# Mutating a minibinder against thioredoxin

The target was thioredoxin from Gammaproteobacteria.

Target sequence: MAFARDAVAVEPEAASIAASEGWLLLEFGAPWCGHCIAAQPALQALADGQALAHVKVEDGKGRPLGRAFRVTLWPTVVLLHDGQERARVVRPRDSDDLGPLLAALARG

Starting binder sequence: SSEASSEMEEEFRRLMRDIDAQLAELERLEARHGNREVRESKAQAKKRRKRFKRDPQAPPEELADALEDMKEFVENMREFLEELRAS

Predicted complex (target, then binder):
Amino acid sequence: MAFARDAVAVEPEAASIAASEGWLLLEFGAPWCGHCIAAQPALQALADGQALAHVKVEDGKGRPLGRAFRVTLWPTVVLLHDGQERARVVRPRDSDDLGPLLAALARG
Amino acid sequence: SSEASSEMEEEFRRLMRDIDAQLAELERLEARHGNREVRESKAQAKKRRKRFKRDPQAPPEELADALEDMKEFVENMREFLEELRAS
């Protein structure tokens, strides 16, 4: 499954993320967040172009998954492989800002 | 305590005024700069604002949770507005 338009209804447990297999694009944010809205076209191009699994998580103070990933600014986009974080970007505005994620994907 | 509750009620009203002022500014910036992200941000922020409600019969923990959500909204919107003003 590729680009997710909507945040998941039930927040995934950190253990489920840690047990995931393959590449996972994990996005934290909120639907009303302007920076999150600005990032969506670039994230869609990445997720669809690389056929990445994409999980969008609504974050907030006290929410366990965002705390587990030490999210402080929205959006924070984490690239995992087999449950291990390989790279992240914060507040990307366009595809040029996704370079760290593309580099991690290229390393395999 | 009733003093802590009264202070939280005052903070709720203050934050609502801050949120309404931010939405008015976002609307002004949309009129000047009109682009997809500003239009969508206004629509989503207005939706979120409508969900900030105070039930005077709800327990104090509900008000405390609402205040945390409102503070997060105000802080994130302030940063977004600052960037829009600078552009």
């Amino acid at each position: 499954m590729a680009f997710a338009r909507d945040a998941v209804a039930v927040e995934p447990e950190a253990a489920s993320i840690a047990a995931s297999e393959g590449w996972l694009l994990l996005e934290f944010g909120a639907p009303w967040c302007g920076h999150c809205i600005a990032a969506q076209p670039a994230l869609q191009a990445l997720a669809d172009g690389q056929a990445l699994a994409h999980v969008k998580v609504e974050d907030g103070k006290g929410r366990p998954l965002g705390r587990a990933f030490r999210v402080t600014l929205w959006p924070t986009v984490v690239l995992l492989h087999d449950g291990q974080e390989r790279a992240r970007v914060v507040r990307p505005r366009d595809s040029d800002d996704l370079g760290p994620l593309l580099a991690a994907l290229a390393r395999g | 305590s009733s003093e802590a509750s009264s202070e939280m009620e005052e903070e709720f009203r203050r934050l609502m005024r801050d949120i309404d002022a931010q939405l008015a500014e976002l609307e002004r910036l949309e009129a000047r700069h009109g682009n997809r992200e500003v239009r969508e941000s206004k629509a989503q922020a207005k939706k979120r604002r409508k969900r900030f409600k105070r039930d005077p019969q709800a327990p104090p923990e509900e008000l405390a949770d609402a205040l945390e959500d409102m503070k997060e909204f105000v802080e994130n919107m302030r940063e977004f507005l600052e960037e829009l003003r600078a552009s």

All structures and binding effects here are model predictions, not experimental findings.

## Round 1: Glu37Asp + Glu40Arg + Ala45Phe + Glu72Gln

On binder helix 2, Glu37 contacted target Ala38 and Arg93, Glu40 met target Ile37, and Ala45 grazed target Trp32. On helix 3, Glu72 touched target Gly60 and Trp74 and hydrogen-bonded to the Lys61 backbone.

The mutations made predicted binding far worse, and no reliable complex emerged. Lost negative charge or added bulk may have contributed.

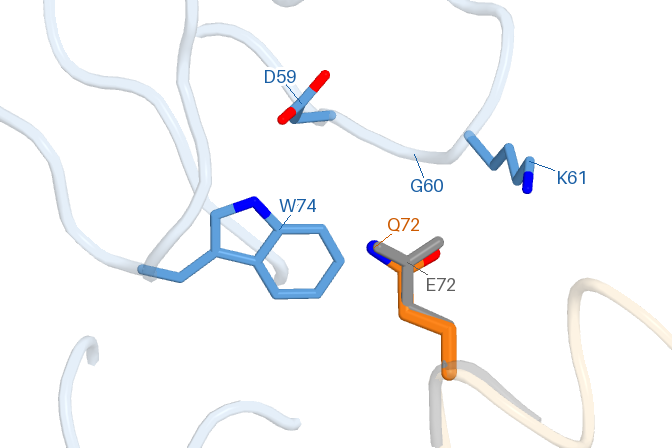
Glu72Gln overlaid on the earlier pose near target Gly60, Lys61 and Trp74, with old side chain gray, new orange and target residues blue. Only one of the repeated predictions is pictured each time, with dashes for its possible hydrogen bonds; some don't hold up in repeat predictions, and the text doesn't count them.

## Round 2: Phe80Val + Glu83Ala

On binder helix 3, Phe80 rested against target Gly34 and His35, and Glu83 hydrogen-bonded to His35.

Introduced together, the mutations severely compromised predicted affinity. The binder could not be placed reliably, perhaps because His35 lost both an aromatic neighbor and a polar partner.

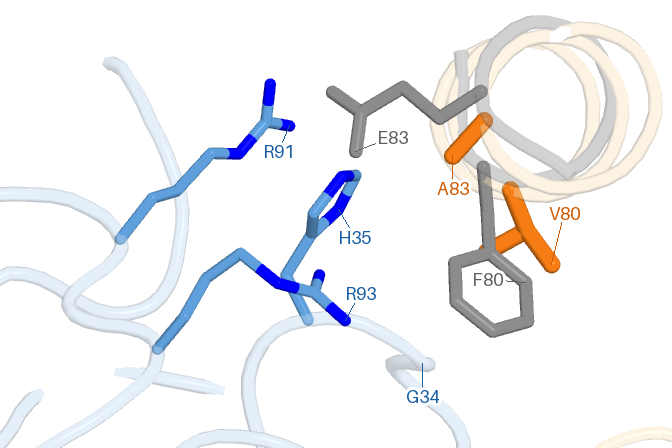
Phe80Val + Glu83Ala overlaid on the earlier pose near target Gly34 and His35.

## Round 3: Arg36Lys + Gln44Trp + Phe80Lys + Glu83Asp

On binder helix 2, Arg36 hydrogen-bonded to the target's Ile37 backbone and touched Pro41, while Gln44 lay against target Pro31, Trp32 and Ile37. Binder Phe80 and Glu83 flanked target His35.

For this variant, predicted affinity fell steeply, leaving no dependable pose. Phe80 was again among the suspects, though the large tryptophan might also have crowded the interface.

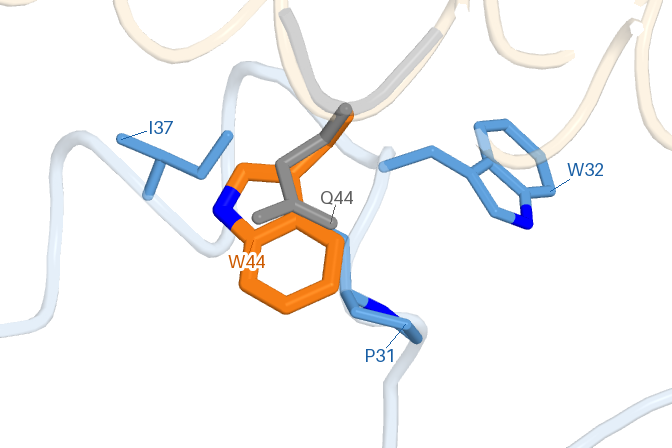
Gln44Trp overlaid on the earlier pose near target Pro31, Trp32 and Ile37.

## Round 4: Arg48Ala + Glu72Asp + Asn76Gln + Glu83Asp

Binder Arg48, on helix 2, leaned on target Trp32. Along helix 3, Glu72 met target Gly60, Lys61 and Trp74, Asn76 touched both tryptophans, and Glu83 engaged target His35.

With these mutations in place, the modelled binder held more loosely. Asp72 gained a salt bridge to Lys61 but left Trp74, and Gln76 added hydrogen bonds to target Thr72 and Arg91. Ala48 still touched Trp32, while Asp83 kept only its hydrogen bond. Reduced packing may have outweighed the polar gains.

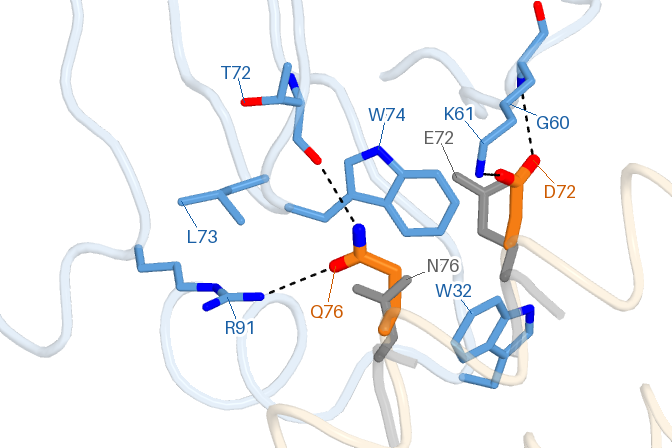
Glu72Asp + Asn76Gln with target Trp32, Lys61, Thr72, Trp74 and Arg91.

## Round 5: Arg48Tyr + Glu68Val

Binder Arg48 lay against target Trp32, and Glu68, on helix 3, formed a salt bridge with target Lys61.

This pair made computed binding much worse. Tyr48 stayed on Trp32, but Val68 scarcely reached Lys61. Losing the charge pair was a plausible cost.

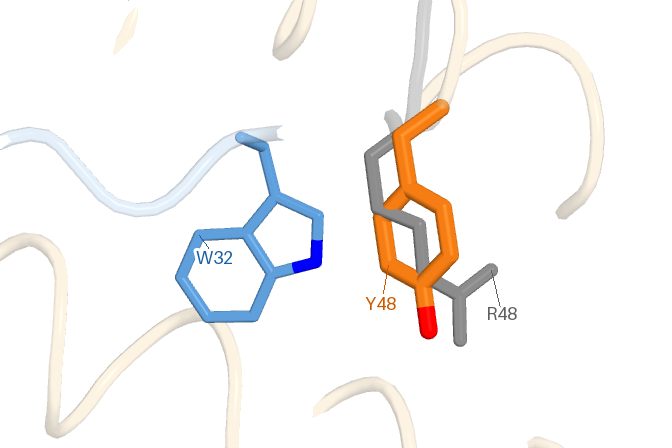
Arg48Tyr beside target Trp32.

## Round 6: Lys46Gln + Arg48Ala + Pro59Leu + Phe73Val

Binder Lys46 (helix 2) and Pro59 (a loop) had no lasting target contacts. Arg48 and Phe73 (helix 3) both bordered target Trp32.

The mutations gave a greatly reduced predicted affinity. Ala48 and Val73 still touched Trp32, and Val73 also met target Trp74, but the binder shifted and its Glu72 lost the backbone hydrogen bond to target Lys61. Smaller side chains around Trp32 may have let it slide.

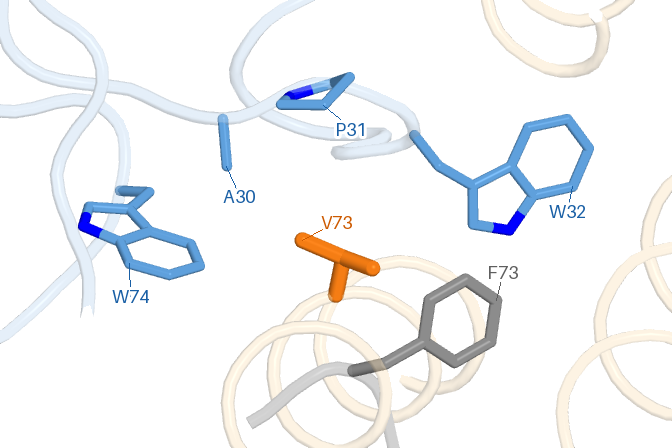
Phe73Val near target Pro31, Trp32 and Trp74.

## Round 7: Glu68Ile + Glu83Ser

These binder glutamates paired with target Lys61 and His35, respectively.

Relative to the working design, predicted affinity fell. Ile68 touched Lys61 without complementing its charge, Ser83 hardly reached His35, and binder Glu72 lost its backbone hydrogen bond. The missing polar interactions probably mattered.

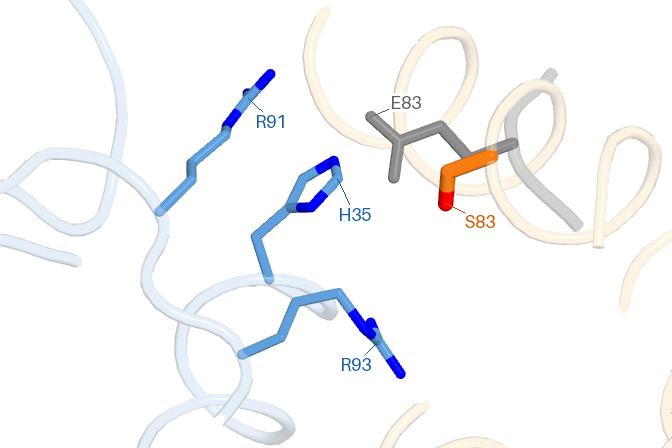
Glu83Ser near target His35, Arg91 and Arg93.

## Round 8: Arg36Pro + Lys42Arg + Ala45Asn + Arg48Ala

All four sat on binder helix 2. Arg36 contacted target Ile37 and Pro41, Lys42 had no steady partner, Ala45 brushed target Trp32, and Arg48 rested on it.

Once mutated, the binder was expected to bind far more loosely, with no trustworthy pose. Proline lacks a backbone NH and could have disturbed the helix, though its effect was not isolated.

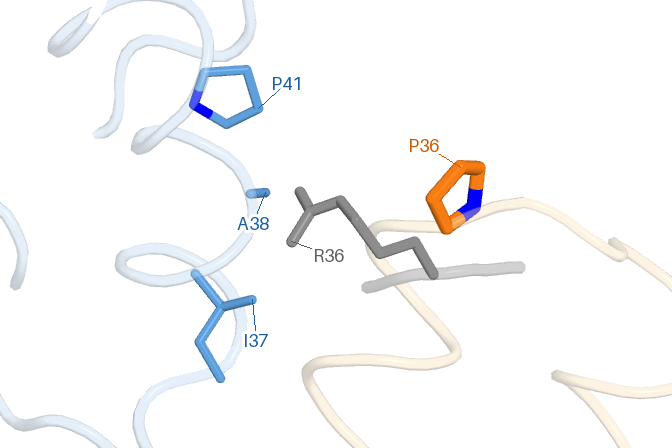
Arg36Pro near target Ile37, Ala38 and Pro41.

## Round 9: Arg48Phe + Phe73Pro

Both original binder residues contacted target Trp32.

The mutations made modelled binding worse. Phe48 kept that contact and binder Ile19 and Gln22 joined it, but Pro73 met target Trp74 instead, and binder Asn76 also left Trp32. Replacing an aromatic ring with a helix-straining proline may have unsettled this patch.

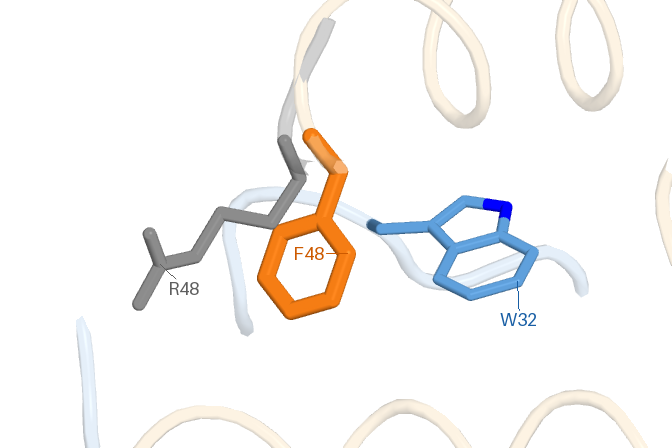
Arg48Phe beside target Trp32.

## Round 10: Ala45Val + Glu68Ile

Binder Ala45 skimmed target Trp32, while Glu68 paired with target Lys61.

Together the mutations compromised predicted affinity. Val45 gained no real contact, and Ile68 offered Lys61 only packing. As in rounds 5 and 7, the result suggested a preference for an acid here.

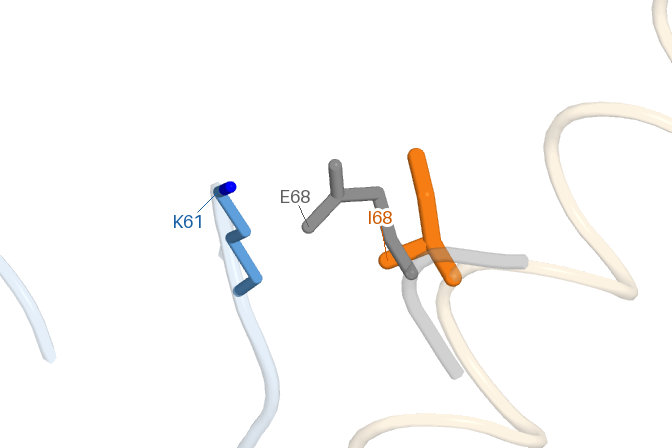
Glu68Ile beside target Lys61.

## Round 11: Glu37Val + Glu68Asp + Glu72Asp + Met77Asn

Binder Glu37 touched target Ala38 and formed a salt bridge with Arg93. Glu68 and Glu72 engaged target Lys61, the latter also touching Gly60 and Trp74. Met77, on helix 3, had no steady contact.

Predicted affinity rose, and this variant became the working design. Val37 gave up the salt bridge but lay against target Ile37 and Ala38, a nonpolar surface suited to valine. Asp68 merely packed against Lys61, while Asp72 took over the charge pairing and kept Glu72's contacts. Asn77 reached target Trp32. Any of these could have helped, though Glu72Asp had not rescued round 4.

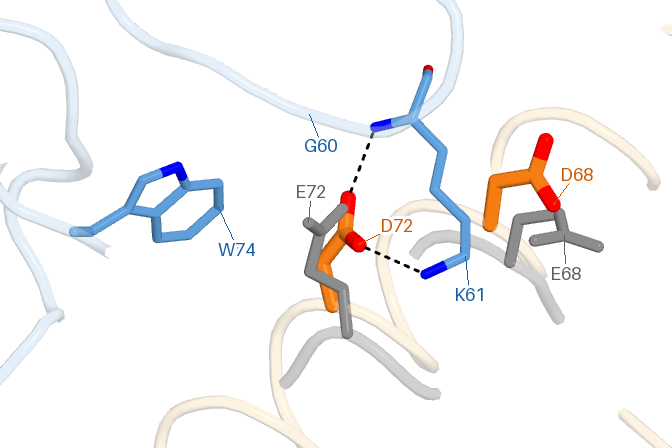
Glu72Asp + Glu68Asp with target Gly60, Lys61 and Trp74.

## Round 12: Arg48His + Phe73Trp + Glu79Gln + Phe80Ser

Binder Arg48 and Phe73 bordered target Trp32. On helix 3, Glu79 formed a salt bridge with target Arg91, and Phe80 covered target Gly34 and His35.

With these changes, computed binding was far looser and the pose uncertain. Altering the packing at both Trp32 and His35 may have been too disruptive.

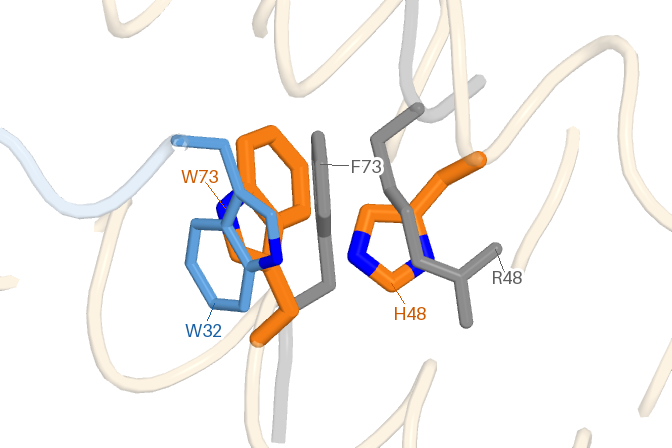
Phe73Trp + Arg48His overlaid on the earlier pose near target Trp32.

## Round 13: Ser41Thr + Glu79Gln

Binder Ser41, on helix 2, only grazed target Trp32, Gly34 and Ile37. Glu79 paired with target Arg91.

The mutations made predicted binding better and were carried into the working design. Thr41 settled against Gly34, where its extra methyl group plausibly filled space beside a residue with no side chain. Gln79 held Arg91 through a hydrogen bond, so a charge appeared unnecessary there. Binder Asp68 gained a salt bridge to target Lys61, while Val37 left target Ile37 and Asn77 drew back from Trp32. Neither mutation could be credited alone.

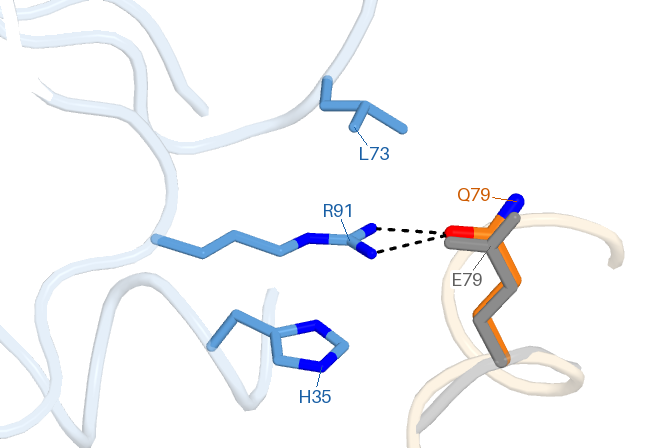
Glu79Gln near target His35, Leu73 and Arg91.

## Round 14: Arg36Ile + Ala45Met + Asn77Ala + Phe80Met

Binder Arg36 now only brushed target Ile37, Ala38 and Pro41, and Ala45 and Asn77 skimmed target Trp32. Phe80 still covered target Gly34 and His35.

Introducing the set sharply lowered predicted affinity and left no credible pose. Flexible methionine may have been a poor substitute for Phe80's flat ring.

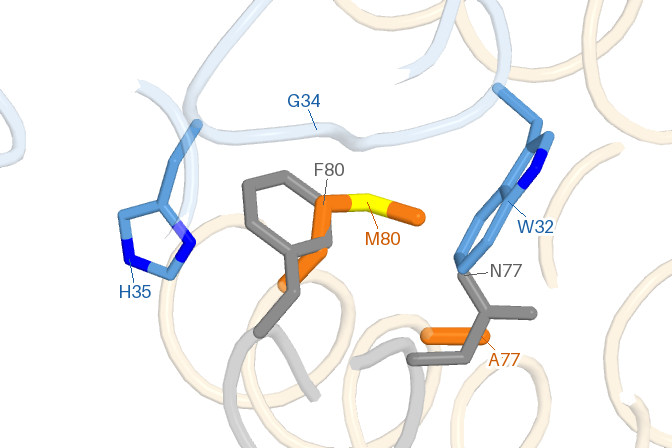
Phe80Met + Asn77Ala near target Trp32, Gly34 and His35.

## Round 15: Arg36Leu + Phe80Asn

Binder Arg36 lay at the fringe of target Ile37, Ala38 and Pro41, and Phe80 against target Gly34 and His35.

Expected affinity dropped steeply, and the binder's placement was unresolved. Phe80 made more contact and seemed the likelier cause, but every variant replacing Arg36 had also lost its pose.

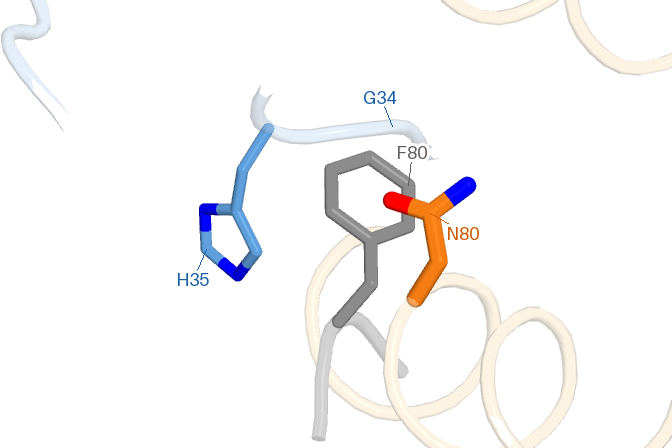
Phe80Asn near target Gly34 and His35.

## Round 16: Gln44Arg + Asp65Arg

Binder Gln44 touched target Pro31, Trp32 and Ile37. Asp65, on helix 3, had no steady partner.

Carrying both arginines, the binder was predicted to bind about as before, and the working design stayed unchanged. Arg44 preserved the packing, probably through its long aliphatic stem, and hydrogen-bonded to the Pro31 backbone. Arg65 stayed clear, while the salt bridge to target Lys61 passed from binder Asp68 to Asp72.

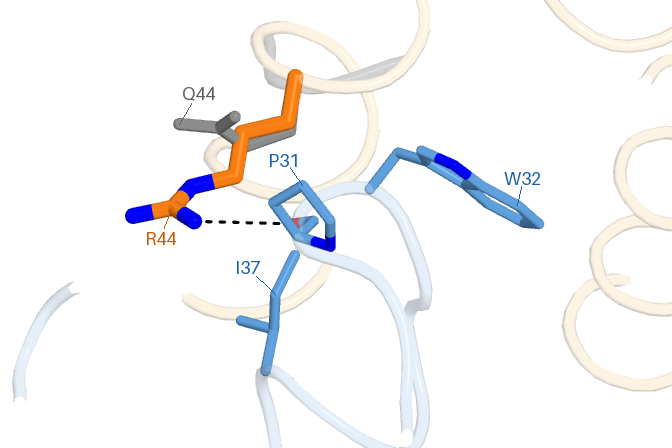
Gln44Arg with target Pro31, Trp32 and Ile37.

## Round 17: Phe52Leu + Phe73Val

Binder Phe52, in a loop, had no persistent target contact, whereas Phe73 rested on target Trp32.

The pair made predicted binding much worse. Val73 touched target Trp32 and Trp74, but binder Asn76 left Trp32 and Asp68 lost its salt bridge, despite new contacts elsewhere. Valine may have supported Trp32 poorly, as in round 6, or Phe52 may have mattered to the binder's fold.

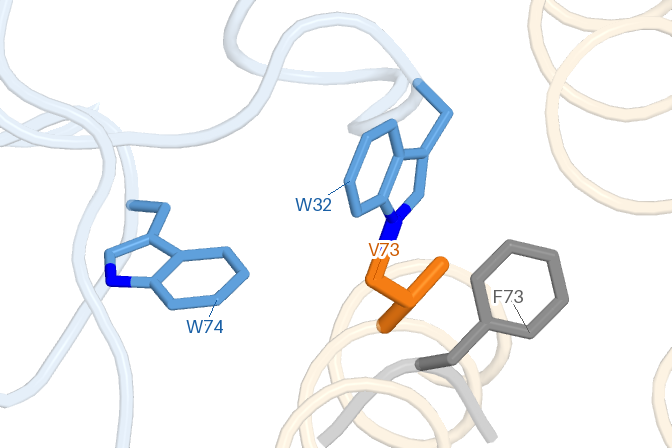
Phe73Val with target Trp32 and Trp74.

## Round 18: Leu29Gln + Glu75Arg

Neither binder Leu29 (helix 1) nor Glu75 (helix 3) contacted the target consistently.

Predicted affinity was roughly conserved, and the mutations were not kept. Gln29 remained away from the target and Arg75 only grazed target Thr72, which probably explained the tolerance.

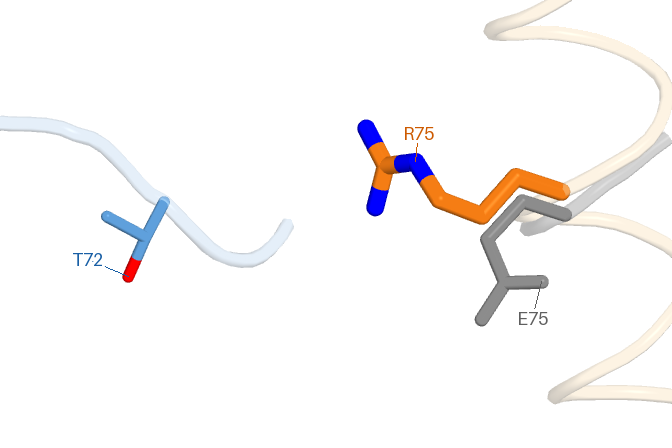
Glu75Arg near target Thr72.

## The final design

The best design came from round 13 and carried Glu37Val + Ser41Thr + Glu68Asp + Glu72Asp + Met77Asn + Glu79Gln. It was predicted to bind better than the start, with a confidently modelled interface.

Final sequence: SSEASSEMEEEFRRLMRDIDAQLAELERLEARHGNRVVRETKAQAKKRRKRFKRDPQAPPEELADALDDMKDFVENNRQFLEELRAS

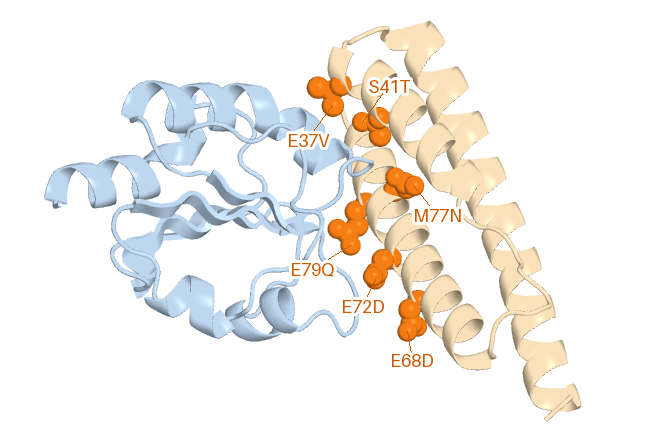
The final complex, with target pale blue, binder pale orange and side chains differing from the start as orange spheres.

## What this target wants

Because mutations always came in groups, these preferences are inferences. The predictions favored surrounding target Trp32 with binder Arg48, Phe73, Asn76 and a long polar residue at 44, either glutamine or arginine. At target Gly34 and His35, they favored binder Phe80 for flat packing and Glu83 for a far-reaching hydrogen bond. All five Phe80 replacements accompanied loss of a reliable pose.

Around target Lys61, the predictions favored acids at binder positions 68 and 72, both aspartates in the best design, with Asp72 also binding the backbone and touching target Trp74. Compact binder Val37 and Thr41 suited target Ala38 and Gly34, Glu40 lay against target Ile37, and Gln79 sufficed for target Arg91.

The predictions disfavored variants with hydrophobic residues at binder position 68, shorter side chains at 83, larger ones at 45, prolines in the contacting helices, or replacements of Arg48, Phe73 or Phe80. They also favored keeping Arg36, although its faint final contacts did not explain why.